Designing a nanobody against a wheat FAR1 domain

How can a binder cover a surface that is both oily and charged? The target, a FAR1 domain-containing protein from Triticum urartu, mixes aromatic rings and methionines with acidic and polar groups. Burying the rings can be favorable, but polar groups that lose their water generally need new partners.

Target sequence: MFKPYVGMKFGSLAEAYDFYNTYSWVLGFSIRNGDNFVNVKDIQTMQEYKCQCSGINKNAIRSTTRCGCKAELRVHLNDCGEWYVKSFKEEHN

Starting nanobody: QVQLVETGGGLVQAGGSLRLSCAASGRISSSNRIAWFRQAPGTEREFVALILPAGFTFYADSVKGRFVISRDNDKNMAYLQMNSLKSEDTAIYYCGAYKIGGGGNPLPTEPYEYWGQGTQVTVSS

Co-folded model of the target and the binder:
Amino acid sequence: MFKPYVGMKFGSLAEAYDFYNTYSWVLGFSIRNGDNFVNVKDIQTMQEYKCQCSGINKNAIRSTTRCGCKAELRVHLNDCGEWYVKSFKEEHN
Amino acid sequence: QVQLVETGGGLVQAGGSLRLSCAASGRISSSNRIAWFRQAPGTEREFVALILPAGFTFYADSVKGRFVISRDNDKNMAYLQMNSLKSEDTAIYYCGAYKIGGGGNPLPTEPYEYWGQGTQVTVSS
């Protein structure tokens, strides 16, 4: 099974998303968009994908079994027009 | 508008090999995810293998190490090399295609835009 690694490259953001969405599906978690960055020329240069259940459940009466999921992929656009994995966090324990 | 045709099925003895082909008629781009599924009588259609536009491949555990998916983008073809075949591999095999970047977030097992008619693979013991 393919696994994200720092420096892994994609020809487009859509390809990066398709890879991580498929990877997450194989491992049994869903993803959502996290942060992104758009530069002063209106070109997106970063996108973060996170496990759907990551973060704090603000409506919980108490700490829940909802989610220590810390899975995350961050991709950046380089000067050559390629998207690459800048960092990733593997699925939670 | 795009039709997929599976070929290469047939009868083979256990331990044998077959190579399935998936040919597209019409426009299919390198941006398509291509997958193979199979269905035996009385069962749900089961994911077998997929290949992403970027060339990454994923396999069901039941076929990992025995099957190899590949594609030839210039010819709009995908292939499934099936080795070390077992009787439980007997099924109708279907290829499907989904174009990425179309605005949806489908799971790899959810609706593919296009499906073939299937090709029968029968593995005798």

Numbering is sequential along each chain, with no antibody scheme. All structures and binding effects here are computed and would need confirming by experiment.

Initially, the binder's CDR1 forms a salt bridge from Arg33 to target Asp18. CDR2 covers a hydrophobic patch around target Phe19, while CDR3 reaches along the helix from target Ala14 to Trp25. Each step changes the binder and is compared with the reference, the best design so far.

Step 1. After p.Ala54His + p.Phe58Met, does the binder attach better? Prediction: no, less well, so the reference stays. In CDR2, Ala54 only grazes target Glu15, whereas Phe58 lies against target Met1, Phe19, Thr22, Tyr23 and Val26. The variant cannot be placed reliably on the target, so its contacts are unknown and neither change can be singled out.

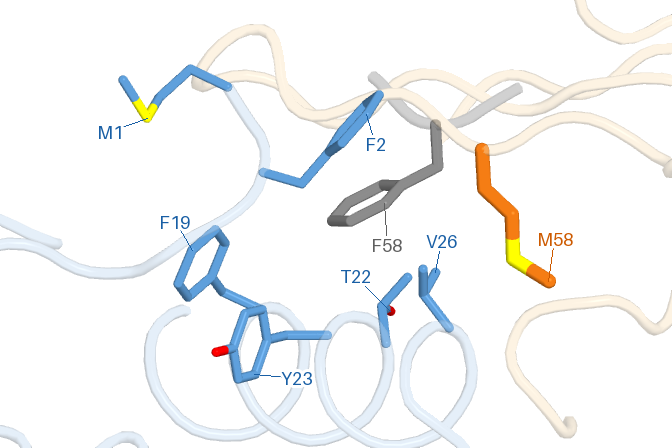
Close-up of p.Phe58Met with target Met1, Phe19, Thr22, Tyr23 and Val26, showing the old side chain in gray, the new in orange and the target in blue. Dashes in these pictures mark polar contacts in a single prediction; only those that persist from model to model count as bonds in the text.

Step 2. Does the p.Pro108Ala variant lose affinity? Prediction: no, it gains affinity and becomes the reference. This CDR3 position gives up its contact with target Trp25, as does framework Phe47. However, binder Asn105 now meets that ring, and the Gly104 backbone hydrogen-bonds to target Asn21 and Trp25. Removing the rigid proline may let the loop settle more favorably.

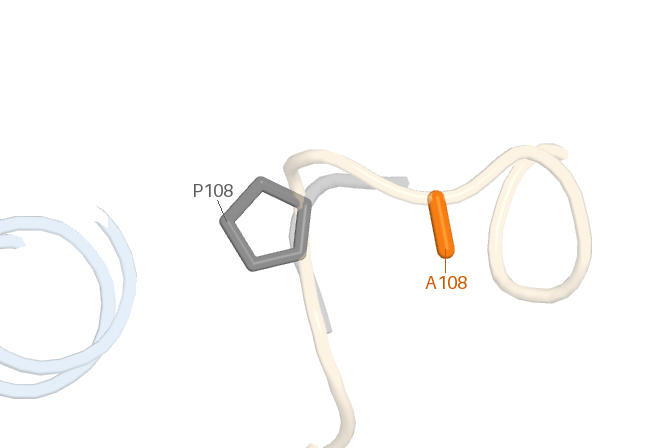
Close-up of p.Pro108Ala, with the old binder overlaid on the new pose and no target residue near enough to draw.

Step 3. For binding, is p.Ala54Ile one to keep or toss? Prediction: toss; binding worsens. Isoleucine reaches target Phe10 and Phe19, but binder Phe56 loses the former and Phe58 the latter. The larger side chain may be competing with its neighbors for the same surface.

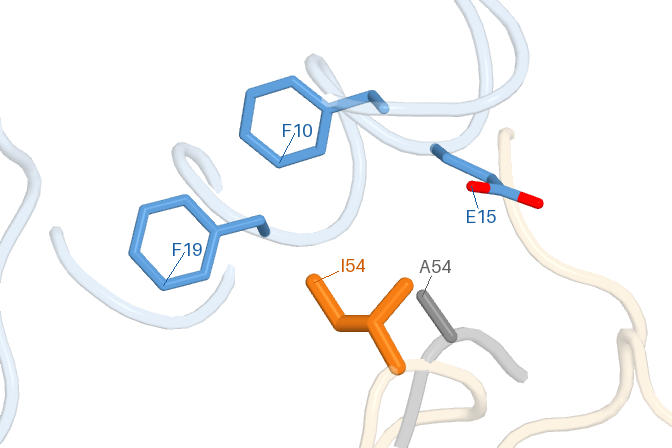
Close-up of p.Ala54Ile with target Phe10, Glu15 and Phe19.

Step 4. Does p.Ala54Asn + p.Phe58Ala compromise binding? Prediction: yes, and the pair is dropped. Polar Asn54 merely brushes target Met8, Phe10 and Phe19, and Ala58 keeps only a faint touch on target Val26. Binder Phe56 also leaves target Met8 and Phe10. Poorer coverage of the oily patch is a plausible cause.

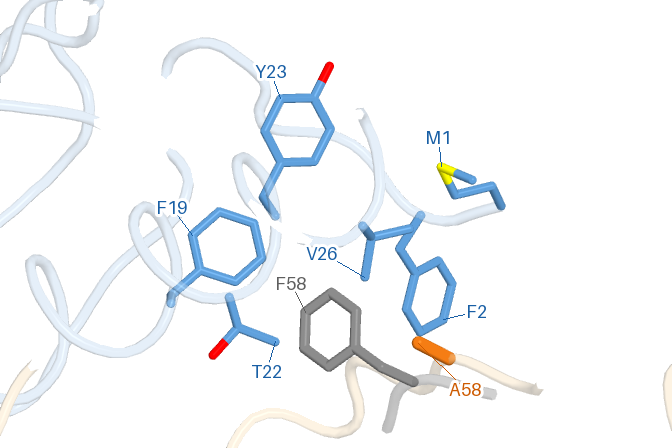
Close-up of p.Phe58Ala with target Met1, Phe19, Thr22, Tyr23 and Val26.

Step 5. What is the binding outcome of p.Ile100Leu? Prediction: essentially unchanged binding, so Ile100 stays. In CDR3, leucine still rests against target Ala14 and Glu15, though no longer Asp18. Either branched hydrocarbon seems adequate here.

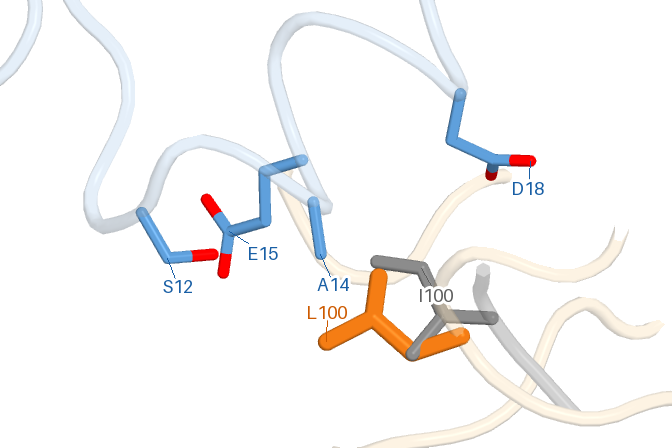
Close-up of p.Ile100Leu with target Ala14, Glu15 and Asp18.

Step 6. Does the p.Leu52Ser + p.Pro106Val variant bind less well than the reference? Prediction: yes, far less well, and it is discarded. Leu52 in CDR2 normally covers target Asp18 and Phe19, while Pro106 in CDR3 sits against target Thr22 and Trp25. No trustworthy arrangement emerges for the variant. Lost hydrophobic bulk, an altered loop shape or both could be responsible.

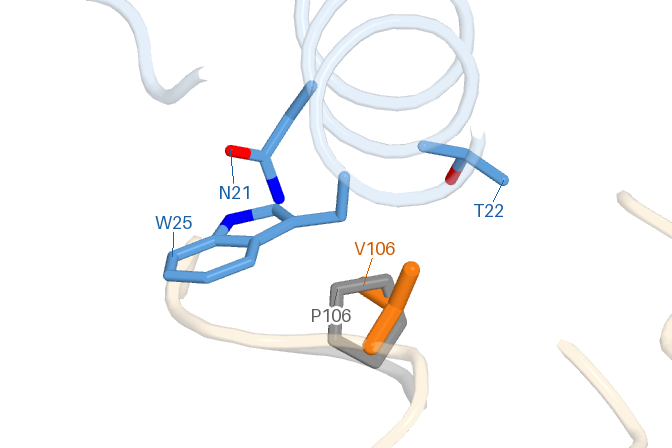
Close-up of p.Pro106Val with target Asn21, Thr22 and Trp25.

Step 7. With p.Phe58Met alone, does the binder attach better? Prediction: no, much less well, so Phe58 stays. Of the ring's target partners, methionine retains only Val26. Binder Phe56 also loses target Phe10, and Leu107 loses target Trp25 and Val26. Methionine is hydrophobic too, which suggests that the ring's flat, rigid shape matters.

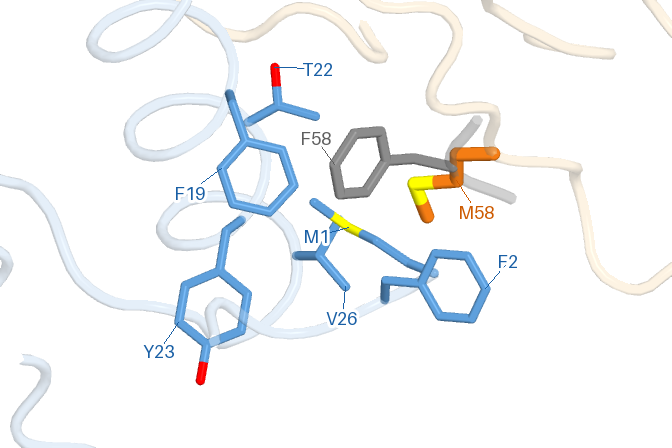
Close-up of p.Phe58Met with target Met1, Phe19, Thr22, Tyr23 and Val26.

Step 8. Does the p.Arg33Tyr variant lose affinity? Prediction: no, affinity is about preserved, and the reference stands. Tyrosine replaces the salt bridge to target Asp18 with a hydrogen bond, and the binder's Gly101 backbone adds another. Neutral partners appear sufficient for this acid.

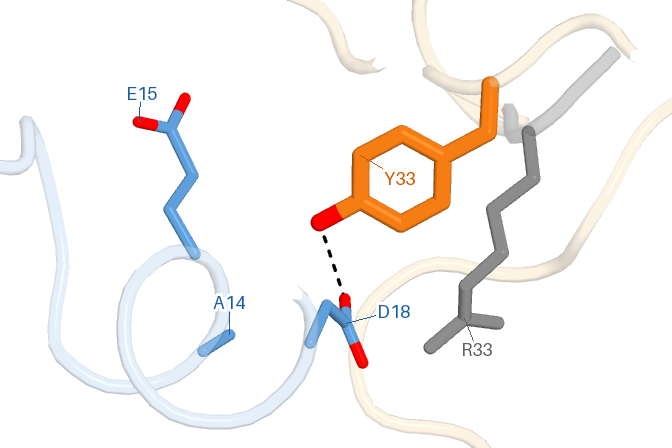
Close-up of p.Arg33Tyr with target Ala14, Glu15 and Asp18.

Step 9. Should we keep or toss p.Phe58Asn? Prediction: toss; binding worsens. The small amide contacts only target Val26, while binder Phe56 slips off target Met8 and Phe10. Asparagine probably covers this patch poorly, although the contacts do not explain why it costs less than methionine.

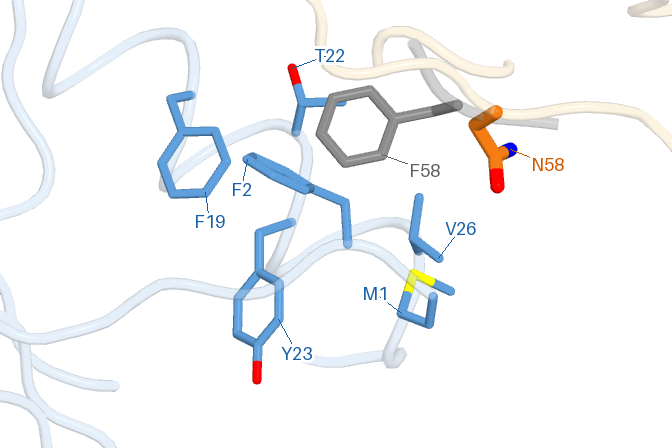
Close-up of p.Phe58Asn with target Met1, Phe19, Thr22, Tyr23 and Val26.

Step 10. Does p.Arg33Phe + p.Phe58His compromise binding? Prediction: no, binding is roughly intact, and the reference remains. Phe33 touches target Asp18 without a salt bridge, and His58 contacts only target Val26. Binder Ser31 gains a hydrogen bond to target Glu15. That bond may compensate, or histidine's flat ring may substitute for phenylalanine's; the pair cannot tell us which.

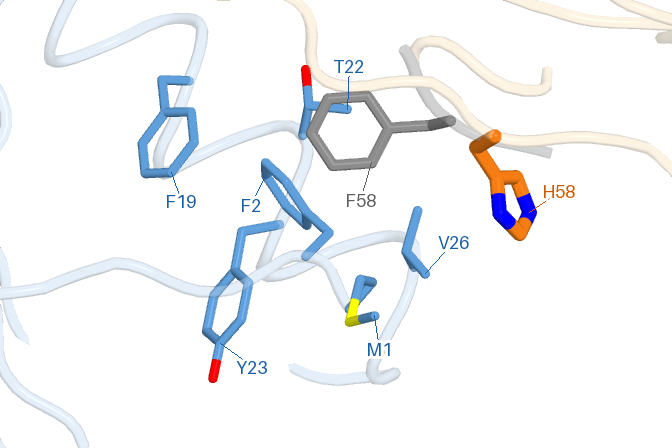
Close-up of p.Phe58His with target Met1, Phe19, Thr22, Tyr23 and Val26.

Step 11. How does binding respond to p.Arg33Gly + p.Leu50Phe + p.Pro53Thr + p.Gly104Pro? Prediction: impaired binding, so none is retained. Gly33 and Thr53 make no lasting contact, while Phe50 meets target Thr22 as leucine does. Pro104 loses glycine's backbone hydrogen bonds to target Asn21 and Trp25. Proline has no backbone NH to donate, making it one suspect among several.

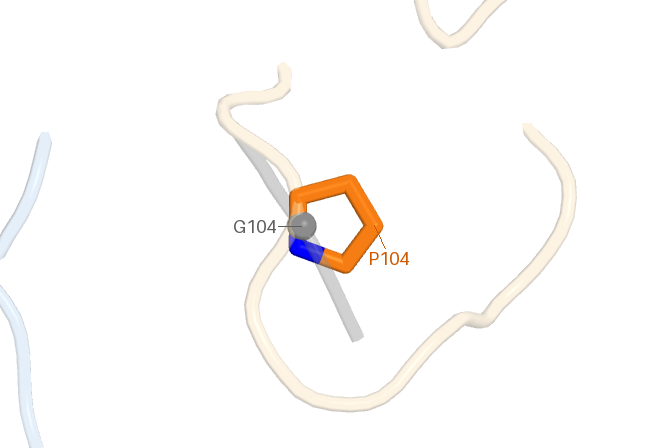
Close-up of p.Gly104Pro, with no target residue near enough to draw.

Step 12. Does the p.Arg33Lys + p.Ala54Val + p.Phe56Thr + p.Gly104Asn variant bind less well than the reference? Prediction: yes, far less well, and it is set aside. Its placement is too uncertain to read contacts from. Small, polar threonine may be unable to replace Phe56 against target Phe2, Met8, Phe10 and Phe19, but the other changes could also contribute.

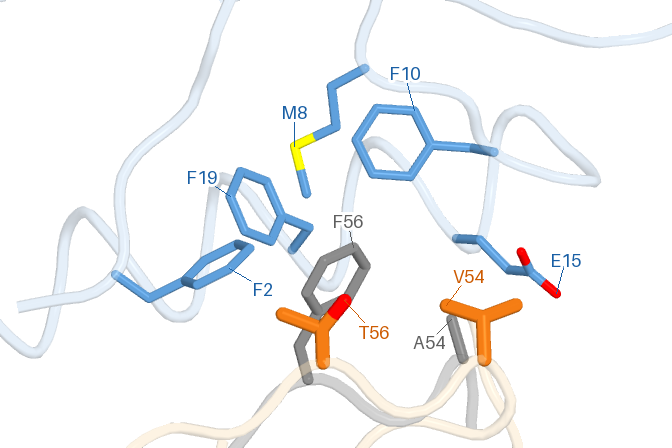
Close-up of p.Phe56Thr + p.Ala54Val with target Phe2, Met8, Phe10, Glu15 and Phe19.

Step 13. After p.Arg33Glu + p.Gly103Phe + p.Gly104Asn + p.Leu107Ala, does the binder attach better? Prediction: no, less well, so the reference holds. The binder shifts, with Phe103 meeting target Trp25 and Asn104 hydrogen-bonding to target Asn21 and Ser24. However, Glu33 brings negative charge beside target Asp18, and Ala107 loses leucine's hold on target Trp25 and Val26. Repulsion and lost packing may outweigh the gains.

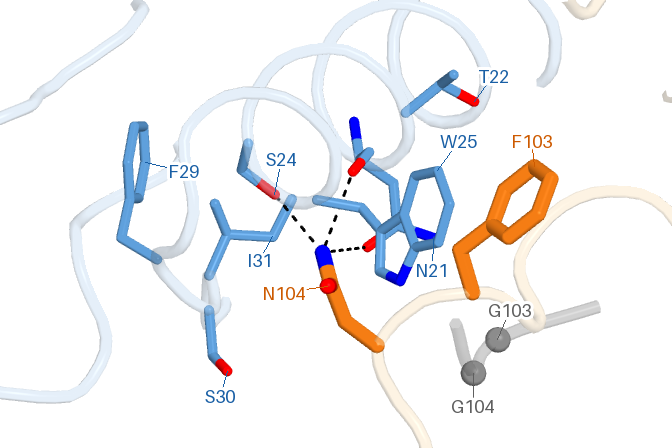
Close-up of p.Gly104Asn + p.Gly103Phe with target Asn21, Thr22, Ser24 and Trp25.

Step 14. Does the p.Leu52Val + p.Phe58Leu variant lose affinity? Prediction: yes, a great deal, and it is dropped. Val52 trades target Asp18 and Phe19 for Phe2, and Leu58 keeps only target Val26. Binder Leu107 also leaves target Trp25 and Val26. Both replacements are oily, again suggesting that shape matters.

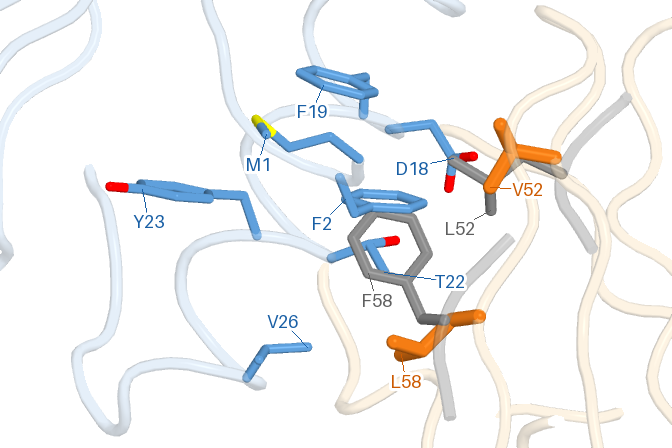
Close-up of p.Phe58Leu + p.Leu52Val with target Asp18, Phe19, Thr22 and Val26.

Step 15. Do we keep or toss p.Arg33Thr + p.Ala54Ile + p.Phe58Tyr + p.Gly103Pro? Prediction: keep; binding improves, giving a new reference. Thr33 only skims target Asp18, which gains a hydrogen bond from the binder's Gly101 backbone. Ile54 reaches target Phe10 and Phe19, Tyr58 contacts just target Val26, and Pro103, like glycine, grazes target Tyr17. These contacts do not clearly explain the gain. Ile54 is unfavorable alone in step 3, so its companions either alter its effect or outweigh it.

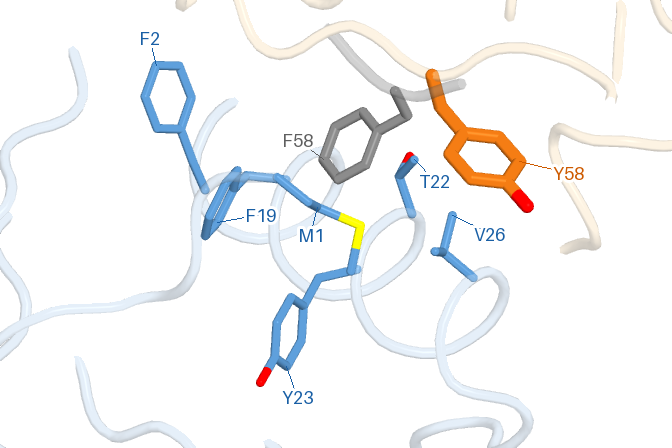
Close-up of p.Phe58Tyr with target Met1, Phe19, Thr22, Tyr23 and Val26.

Step 16. Does p.Ile54Pro + p.Tyr58Gly compromise binding? Prediction: yes, so Ile54 and Tyr58 stay. Pro54 loses target Phe19 and only brushes Phe10 and Glu15, while Gly58 gives up target Val26. Both changes remove hydrophobic contact, a likely source of the cost.

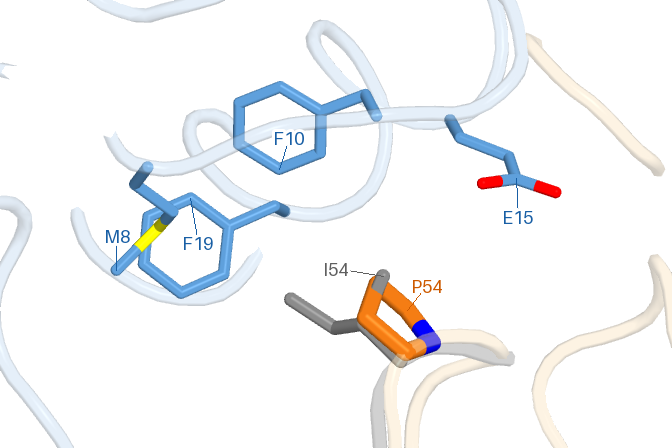
Close-up of p.Ile54Pro with target Met8, Phe10, Glu15 and Phe19.

Step 17. What does p.Pro53Ser + p.Phe56Ile do to binding? Prediction: improved binding, and this becomes the reference. Ser53 has less contact with target Glu15, and Ile56 keeps target Phe2 and Phe19 while releasing Met1 and Thr22. Binder Tyr58 now reaches target Thr22 and hydrogen-bonds to the target's Phe2 backbone. Thr33 bonds to target Asp18 as Gly101 lets go. A smaller residue at 56, a looser loop at 53 or both may help the tyrosine seat itself.

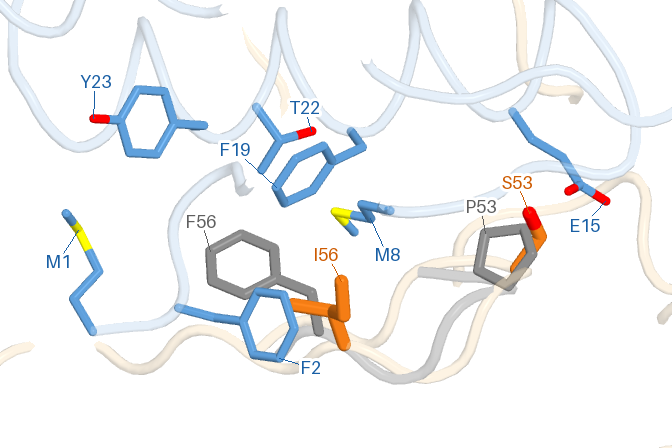
Close-up of p.Phe56Ile + p.Pro53Ser with target Met1, Phe2, Glu15, Phe19 and Thr22.

Step 18. Does the p.Thr33Tyr + p.Gly102Phe + p.Pro103Met + p.Gly104Leu variant bind less well than the reference? Prediction: yes, far less well, and it is discarded. Tyr33 still hydrogen-bonds to target Asp18, which Phe102 grazes. The Met103 backbone bonds to target Tyr17 and Asn21, and Leu104 preserves glycine's backbone bonds. Yet binder Leu50 and Leu52 leave target Thr22, and Tyr58 loses its bond to target Phe2. The added bulk may unseat CDR2.

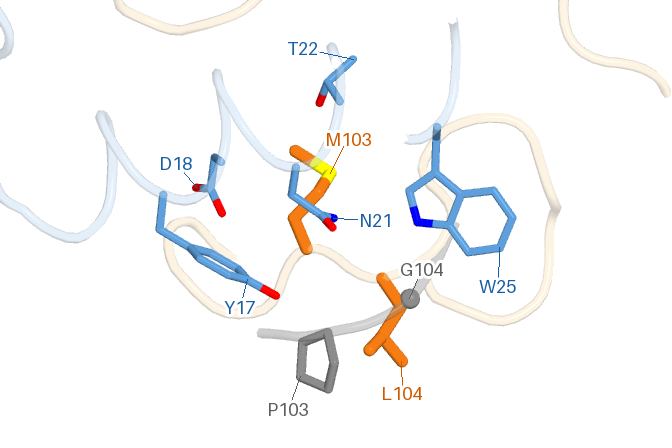
Close-up of p.Pro103Met + p.Gly104Leu with target Tyr17, Asp18, Asn21, Thr22 and Trp25, the old binder overlaid on the new pose.

Step 19. After p.Leu50Tyr, does the binder attach better? Prediction: no, much less well, so Leu50 stays. Tyrosine still meets target Thr22, but binder Tyr58 loses its hydrogen bond to the target's Phe2 backbone. A ring at 50 may crowd this part of CDR2, which would also fit step 11.

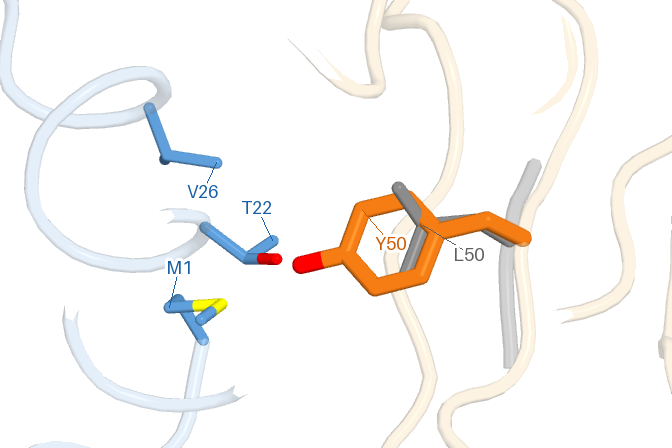
Close-up of p.Leu50Tyr with target Met1, Thr22 and Val26.

The best design comes from step 17 and carries p.Arg33Thr + p.Pro53Ser + p.Ala54Ile + p.Phe56Ile + p.Phe58Tyr + p.Gly103Pro + p.Pro108Ala. It is predicted to bind far better than the starting nanobody, with a confidently modelled interface.

Final sequence: QVQLVETGGGLVQAGGSLRLSCAASGRISSSNTIAWFRQAPGTEREFVALILSIGITYYADSVKGRFVISRDNDKNMAYLQMNSLKSEDTAIYYCGAYKIGGPGNPLATEPYEYWGQGTQVTVSS

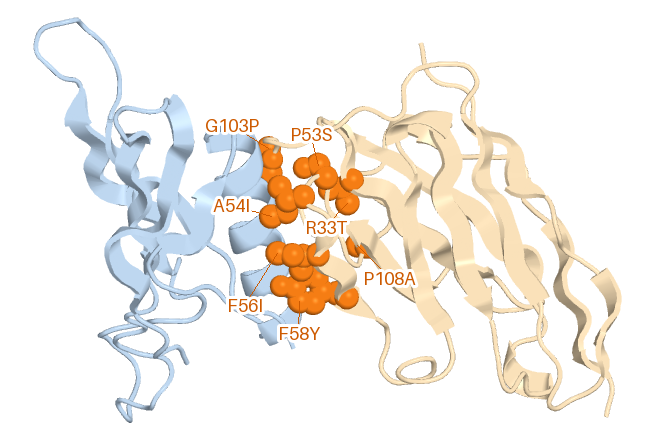
The whole final complex, with the target pale blue, the binder pale orange and side chains that differ from the start as orange spheres.

So what does this target want from a binder? The predictions favor a closely fitted hydrophobic CDR2, with leucines at 50 and 52 against target Thr22. In the final combination, isoleucines at 54 and 56 cover target Phe2, Phe10 and Phe19. Position 58 does best with an aromatic ring, and tyrosine there can also bond to the target's backbone.

Target Asp18 appears content with neutral hydrogen bonds, here from binder Thr33 and Tyr98. In CDR3, the predictions favor a branched hydrocarbon at 100 and alanine over proline at 108. They retain Gly104, whose backbone bonds to target Asn21 and Trp25, with Asn105, Pro106 and Leu107 covering target Trp25 and Val26.

They disfavor non-aromatic residues at binder position 58 and tyrosine at 50. On weaker evidence from combined changes, they also discourage shrinking Leu52, threonine at 56, an acid at 33, proline at 104 and bulky side chains throughout 102 to 104.